# A nanobody interface on archaeal Gar1

The target was archaeal Gar1, a component of the H/ACA RNA-protein complex, possibly represented here by a single domain. The site comprised its strand residues Leu27 to Ser30, His33, Ile35, Arg37, Asp66, Phe68 and Phe75, with loop residues Lys31, Gly69 and Pro70.

Target sequence: MLYLSSQFKKSSHLKLKNWIRLNLAYLGLSKKHAIFRARRWEKSLERIFKKTLYTEKYEEIGKIHDIFGPVKMPFISVKVQNEDFDPHGKFYAKLT

Starting nanobody (VHH): EVQLVESGGGLVQAGGSLRLSCVASGIILFDSYLAWYRQPPGNERDWVATILPFLTDYADSVKGRFTVSRDNAKNTLYLQMNSLEPEDTATYYCWDNDRKIWGQGTLVTVSS

All structures and binding effects described here came from computational prediction, not from experiments. Numbering runs sequentially along each chain rather than by an antibody scheme. Every mutation was in the nanobody, and each mutant was compared with its parent, the best design at that point.

## CDR1 and the charged contacts

The first mutation, p.Asp31Gly, changed a CDR1 residue that lay against target Lys31 and hydrogen-bonded to it through its own backbone. It was predicted to be severely damaging, and no reliable binding pose emerged. Glycine can still make backbone bonds, so its flexibility may have unsettled this version of the loop.

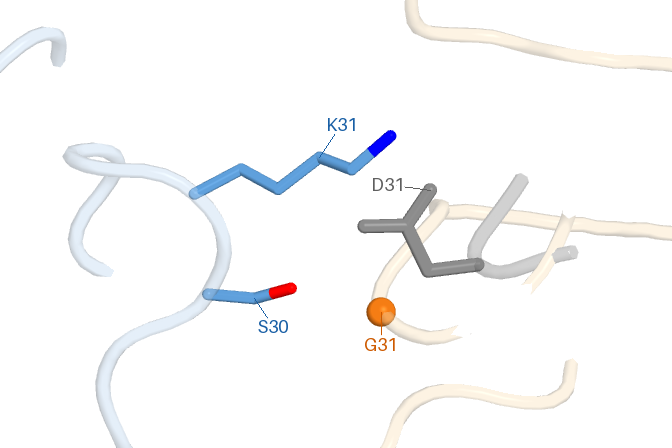
The site of p.Asp31Gly beside target Ser30 and Lys31, with the old side chain in gray, the new in orange and target residues in blue. These views use one predicted model apiece and draw its polar contacts as dashes; the discussion ignores those that don't recur across predictions.

The next mutant combined p.Ser32Arg, at a CDR1 residue that only grazed target Lys31, with p.Asp57Glu, at a CDR2 residue salt-bridged to target Arg37. The pair was predicted to be advantageous and became the parent. Arg32 still only grazed Lys31, while Glu57 kept the bridge and also reached target Phe75. Glutamate's extra methylene could have helped, but neither mutation was tested alone.

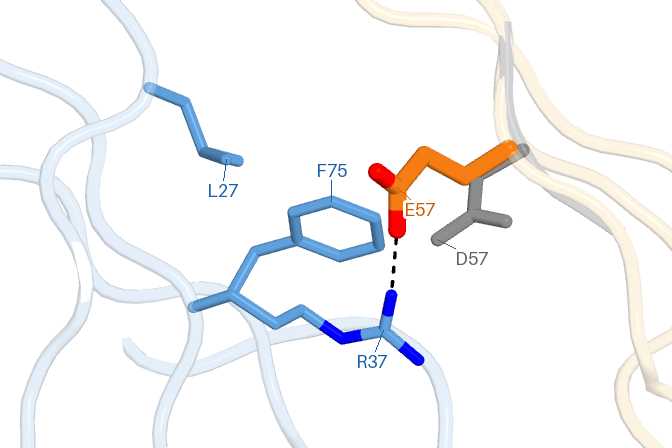
The p.Asp57Glu mutation with target Leu27, Arg37 and Phe75.

Then p.Asp31Gly, at the Lys31 contact, was paired with p.Asn97Leu in CDR3, where asparagine hydrogen-bonded to target Asp66 and rested on target Phe68. The combination was predicted to be highly damaging. The model could not place it confidently, and the two effects could not be separated.

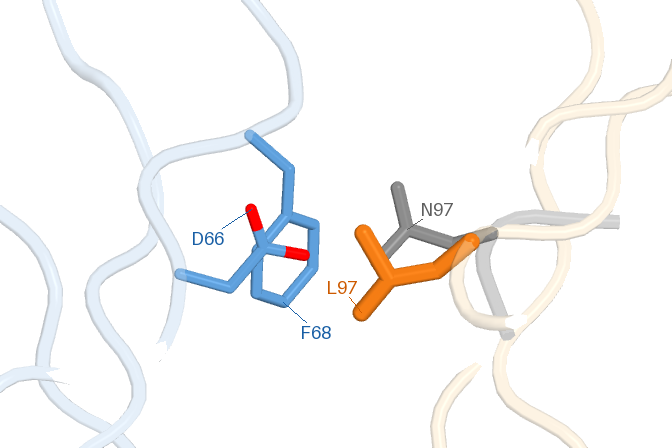
The p.Asn97Leu mutation near target Asp66 and Phe68, with the mutant laid onto the earlier design's pose.

In CDR3, p.Asp98Gln neutralized a residue salt-bridged to target Lys31. This was predicted to be tolerated, and the parent was kept. Gln98 made no lasting contact, but binder Asp31 took over the bridge, which may have compensated. Asp31 also lost its backbone bond, and binder Tyr33 its packing against target Ser30 and Lys31.

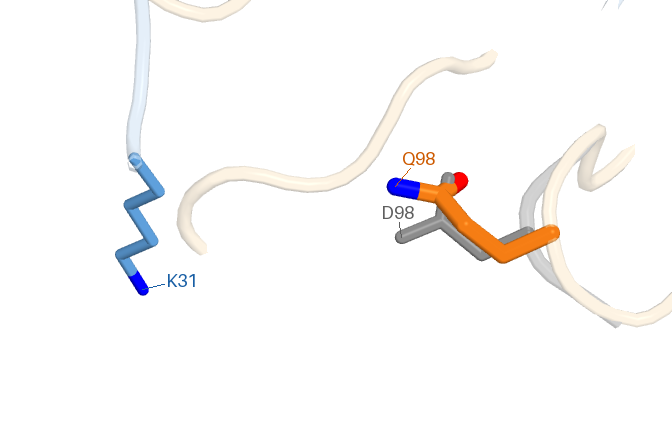
The p.Asp98Gln mutation with target Lys31.

## Leu55 and the CDR1 loop

The mutation p.Leu55Ser put a small polar residue where CDR2 leaned on target Leu27. It was predicted to be strongly damaging. Ser55 had no steady partner, and binder Tyr33 and Trp47 lost their packing on target Ser30 and Gly69, respectively. The cost may have come from this wider disturbance rather than the Leu27 contact itself.

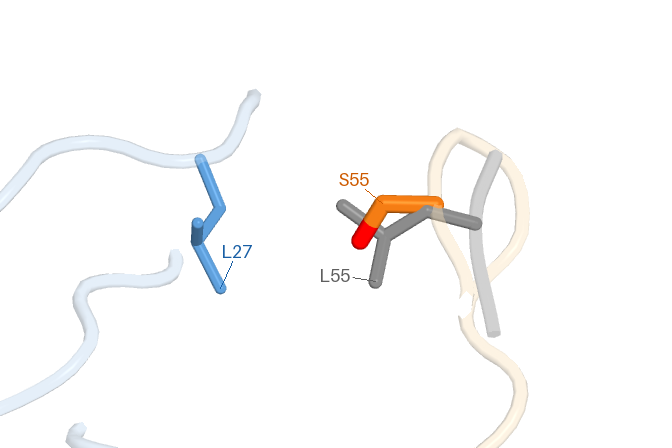
The p.Leu55Ser mutation with target Leu27.

Next, p.Asp31Gly was tried alone on the parent carrying Arg32 and Glu57, where Asp31 still touched target Lys31 and bonded to it through the backbone. The prediction was again severely damaging, with no dependable pose. This background apparently could not accommodate glycine either.

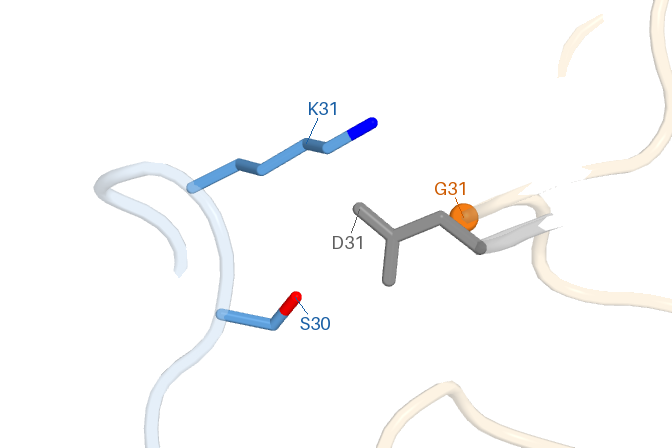
The p.Asp31Gly mutation with target Ser30 and Lys31.

One position earlier, p.Phe30Lys replaced a CDR1 aromatic that had no consistent target contact. It was predicted to be advantageous and was carried forward. Lys30 had no consistent contact either, so the interface did not explain the gain. Lysine might suit solvent better, or might have altered the loop's shape.

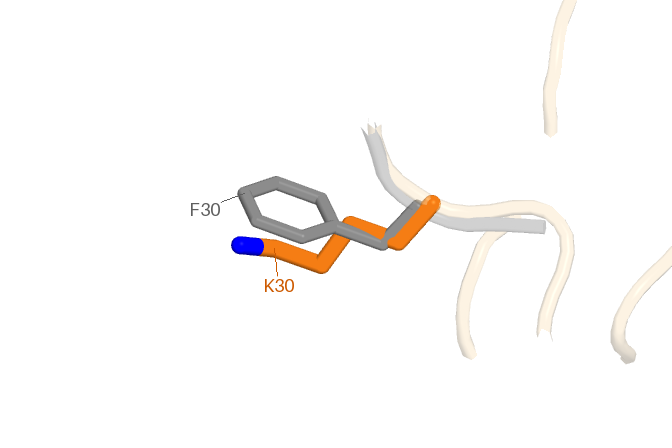
The p.Phe30Lys mutation, with no target residue close enough to be drawn.

## Around target Ile35 and Phe68

On the new parent, p.Asn97Leu alone changed the residue that bonded to target Asp66 and touched Phe68. The result was predicted to be very damaging, and no convincing complex formed. Leucine resembles asparagine in size but cannot donate a side-chain hydrogen bond, so it probably made a poor neighbour for the carboxylate.

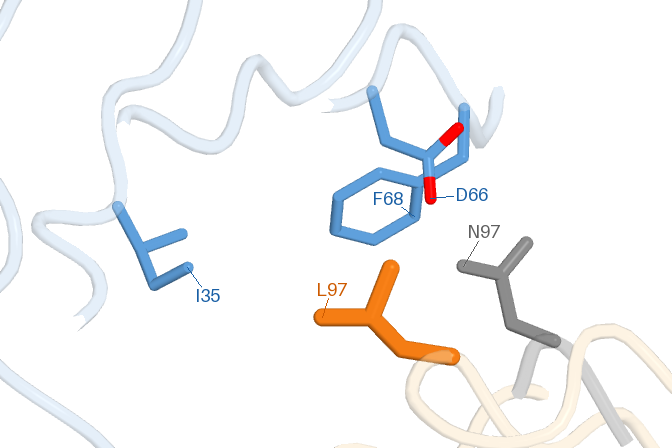
The p.Asn97Leu mutation with target Ile35, Asp66 and Phe68.

Binder Tyr33 hydrogen-bonded to target Ser30, including its backbone, and packed against Ser30, Lys31, Ile35 and Phe68. The CDR1 mutation p.Tyr33Leu was predicted to be severely damaging, leaving the pose uncertain. Leucine lacks both the hydroxyl and the broad ring that seemed to suit this partly polar, partly hydrophobic patch.

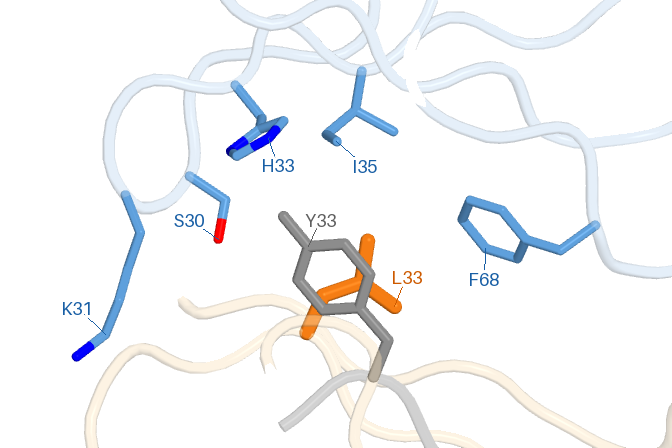
The p.Tyr33Leu mutation with target Ser30, Lys31, His33, Ile35 and Phe68.

A double mutant joined p.Tyr33Leu with p.Asn97Phe, altering the partners of target Ser30 and Asp66, both of which also touched Phe68. It was predicted to be heavily damaging, and the pose shifted. Leu33 made a backbone bond to Ser30 and met Ile35 and Phe68, while Phe97 lay against target His33, Phe68 and Ser77. Binder Trp47 traded target Gly69 for Arg37, binder Phe54 left target Leu27, and binder Arg32 approached the like-charged target Lys31. The new packing apparently could not make up for the lost bonds and the displacement.

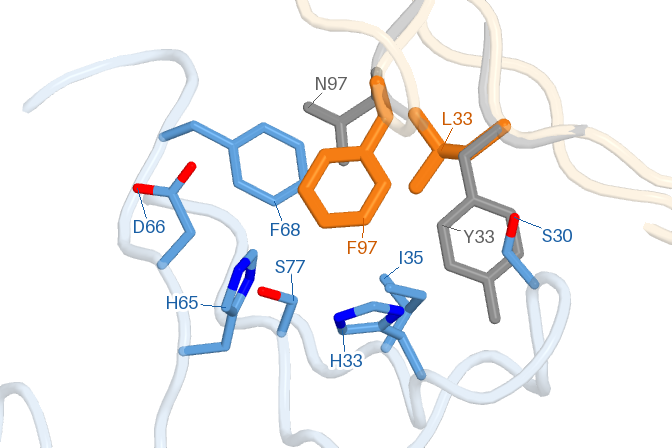
The p.Tyr33Leu and p.Asn97Phe mutations with target Ser30, His33, Ile35, His65, Asp66, Phe68 and Ser77, the old binder laid onto the new pose.

Another mutant paired p.Asp31Ile, at the backbone bond to target Lys31, with p.Leu52Tyr, at a CDR2 residue that just brushed target Ile35, Phe68 and Phe75. Together they were predicted to be strongly damaging and gave no trustworthy pose. A branched residue in CDR1 or a hydroxyl among hydrophobic groups could have been responsible.

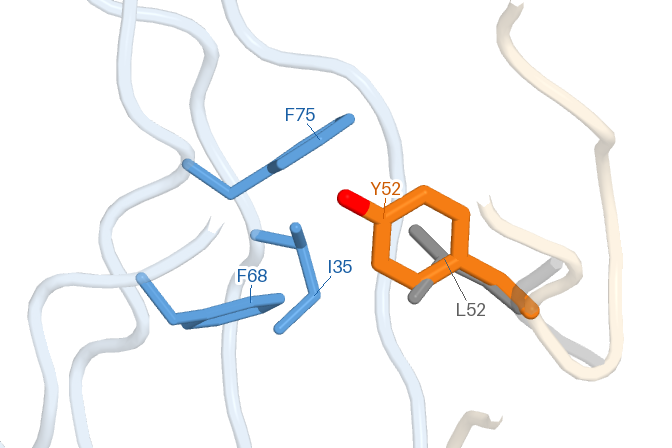
The p.Leu52Tyr mutation near target Ile35, Phe68 and Phe75, with the mutant laid onto the earlier design's pose.

## CDR2 along the strands

With p.Leu55Gly, the side chain resting on target Leu27 was removed altogether. This was predicted to be tolerated, leaving the parent in place. Gly55 made no stable contact, and the hydrogen bonds from binder Asp31 to target Lys31 and from Tyr33 to Ser30 disappeared. Packing on Leu27 thus looked dispensable here. Glycine may have allowed a turn that serine did not, although the two mutants also had different parents.

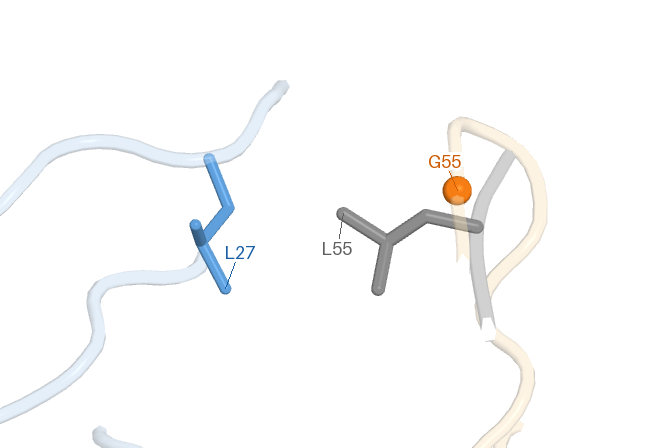
The p.Leu55Gly mutation with target Leu27.

The mutation p.Thr50Val exchanged a hydroxyl for a methyl on a residue touching target Phe75. It was predicted to be severely damaging. Val50 still touched Phe75, but binder Tyr33 lost its hydrogen bonds and packing with target Ser30. The hydroxyl may have helped organize the binder, though the contacts did not show how.

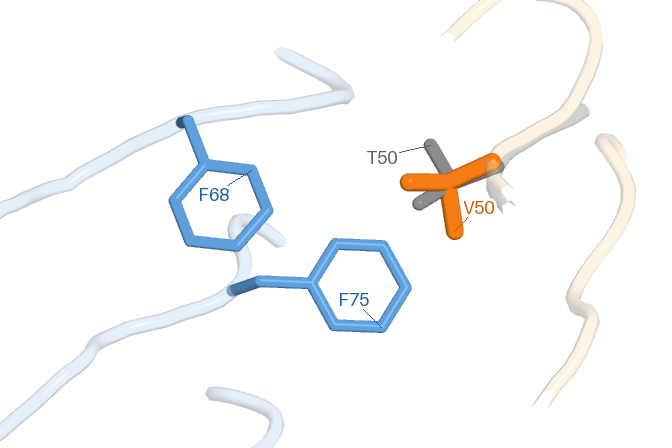
The p.Thr50Val mutation with target Phe68 and Phe75.

Leu52, in only slight contact with target Ile35, Phe68 and Phe75, was changed by p.Leu52Phe. The mutant was predicted to be advantageous and became the parent. Phe52 packed against all three, although binder Tyr33 no longer packed on target Ser30. The larger, flat ring probably filled hydrophobic space that leucine had left open.

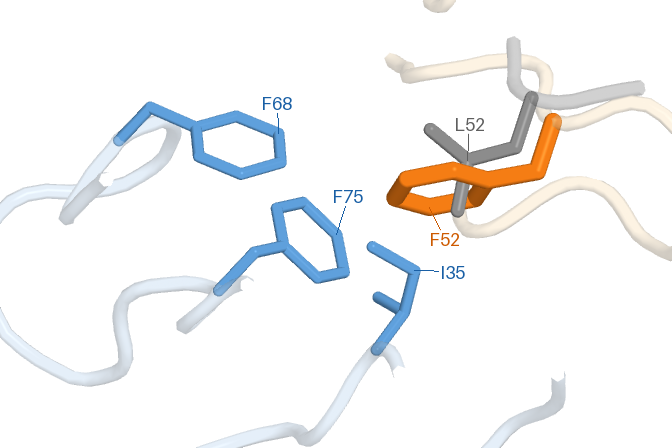
The p.Leu52Phe mutation with target Ile35, Phe68 and Phe75.

## From target Lys31 to Asp66 and Phe75

In this parent, Asp31 hardly reached target Lys31, and p.Asp31Gly was tried again. It was predicted to be tolerated but was not adopted. Gly31 formed a backbone hydrogen bond to Lys31. With Lys30 and Phe52 now present, the binder perhaps depended less on this part of CDR1, so a mutation's predicted cost could change with its background.

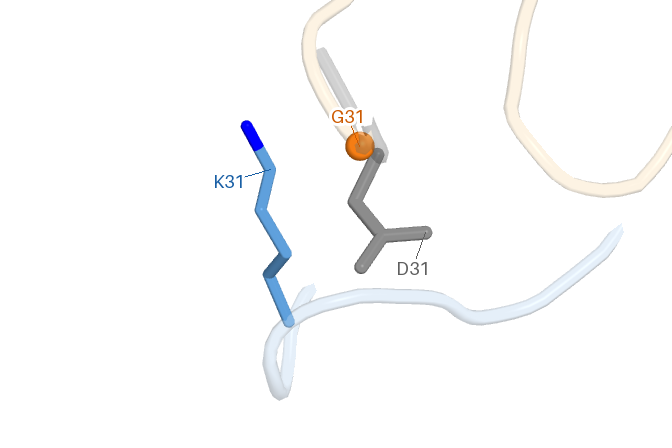
The p.Asp31Gly mutation with target Lys31.

Two CDR3 mutations, p.Asn97Leu and p.Lys100Ser, then changed the residues that held target Asp66 by a hydrogen bond and a salt bridge. They were predicted to be highly damaging, with no credible pose. Asp66 presumably lost both partners, but the share due to Ser100 was unknown.

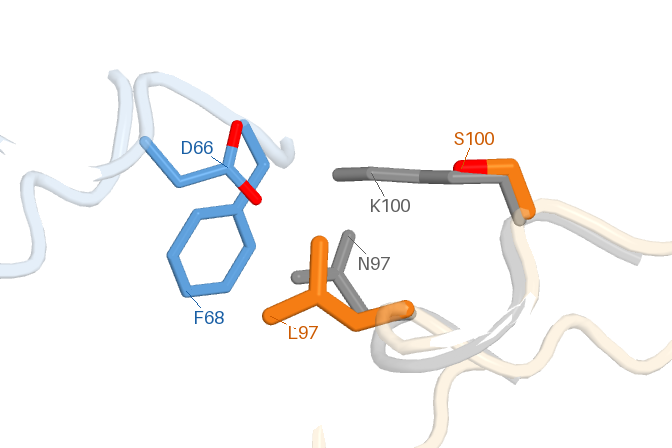
The p.Asn97Leu and p.Lys100Ser mutations with target Asp66 and Phe68, the mutant laid onto the earlier design's pose.

Keeping Lys100, p.Asn97Leu alone revisited the contact with target Asp66 and Phe68. It too was predicted to be severely damaging, and the model found no secure placement. Even with Phe52, the interface seemed to need the polar side chain at 97.

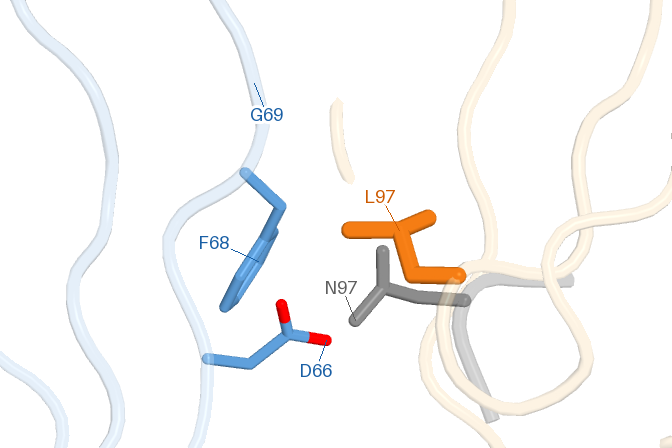
The p.Asn97Leu mutation with target Asp66, Phe68 and Gly69.

The mutation p.Phe52Ile replaced the ring lying against target Ile35, Phe68 and Phe75. It was predicted to be strongly damaging. Ile52 retained only Ile35, and binder Pro53 lost contact with target Ser30. A shorter, branched side chain probably could not span the patch.

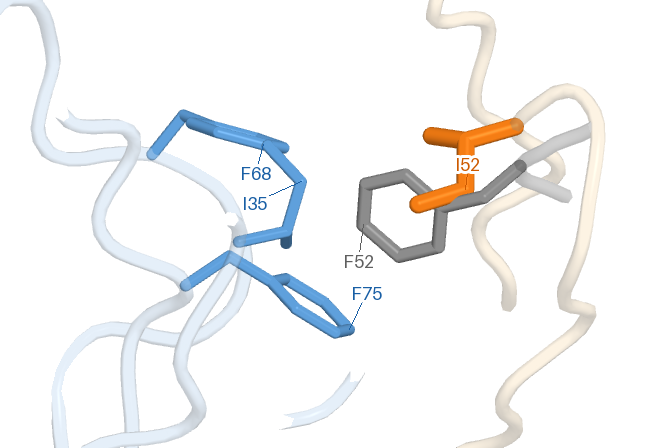
The p.Phe52Ile mutation with target Ile35, Phe68 and Phe75.

## The whole interface

The best design carried p.Phe30Lys, p.Ser32Arg, p.Leu52Phe and p.Asp57Glu. It was predicted to be far better than the starting nanobody, and its interface was modelled with confidence.

Final sequence: EVQLVESGGGLVQAGGSLRLSCVASGIILKDRYLAWYRQPPGNERDWVATIFPFLTEYADSVKGRFTVSRDNAKNTLYLQMNSLEPEDTATYYCWDNDRKIWGQGTLVTVSS

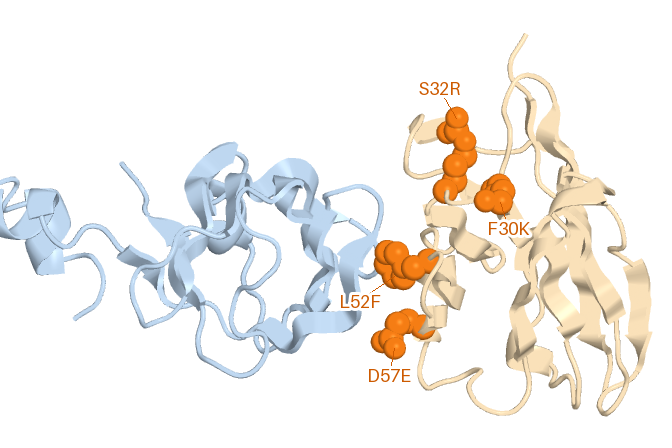
The final complex, with the target in pale blue, the binder in pale orange and side chains differing from the start as orange spheres.

The predictions favored aromatic cover over target Ile35, Phe68 and Phe75. Phenylalanine at binder position 52 reached all three, and Tyr33 combined packing on Ile35 and Phe68 with a hydrogen bond to target Ser30. Binder Trp47 covered target Gly69, Pro70 and Phe75, while Phe54 covered Leu27 to Ser30 and Ile35, though neither was mutated.

Around this core, the predictions favored polar partners: binder Asn97 and Lys100 for target Asp66, and an acidic residue at 57 for target Arg37. Only Asn97 among these was tested alone. Threonine was preferred to valine at 50, and lysine to phenylalanine at 30. Binder Asp98 was replaceable, as was Asp31 once Lys30 and Phe52 were both present, and position 55 accepted glycine.

The changes to avoid, by these predictions, were hydrophobic residues at 97, leucine at 33, isoleucine at 52, valine at 50 and serine at 55. Added hydrophobicity was favored where it filled the nonpolar patch, and disfavored where it displaced a polar group at 33, 50 or 97.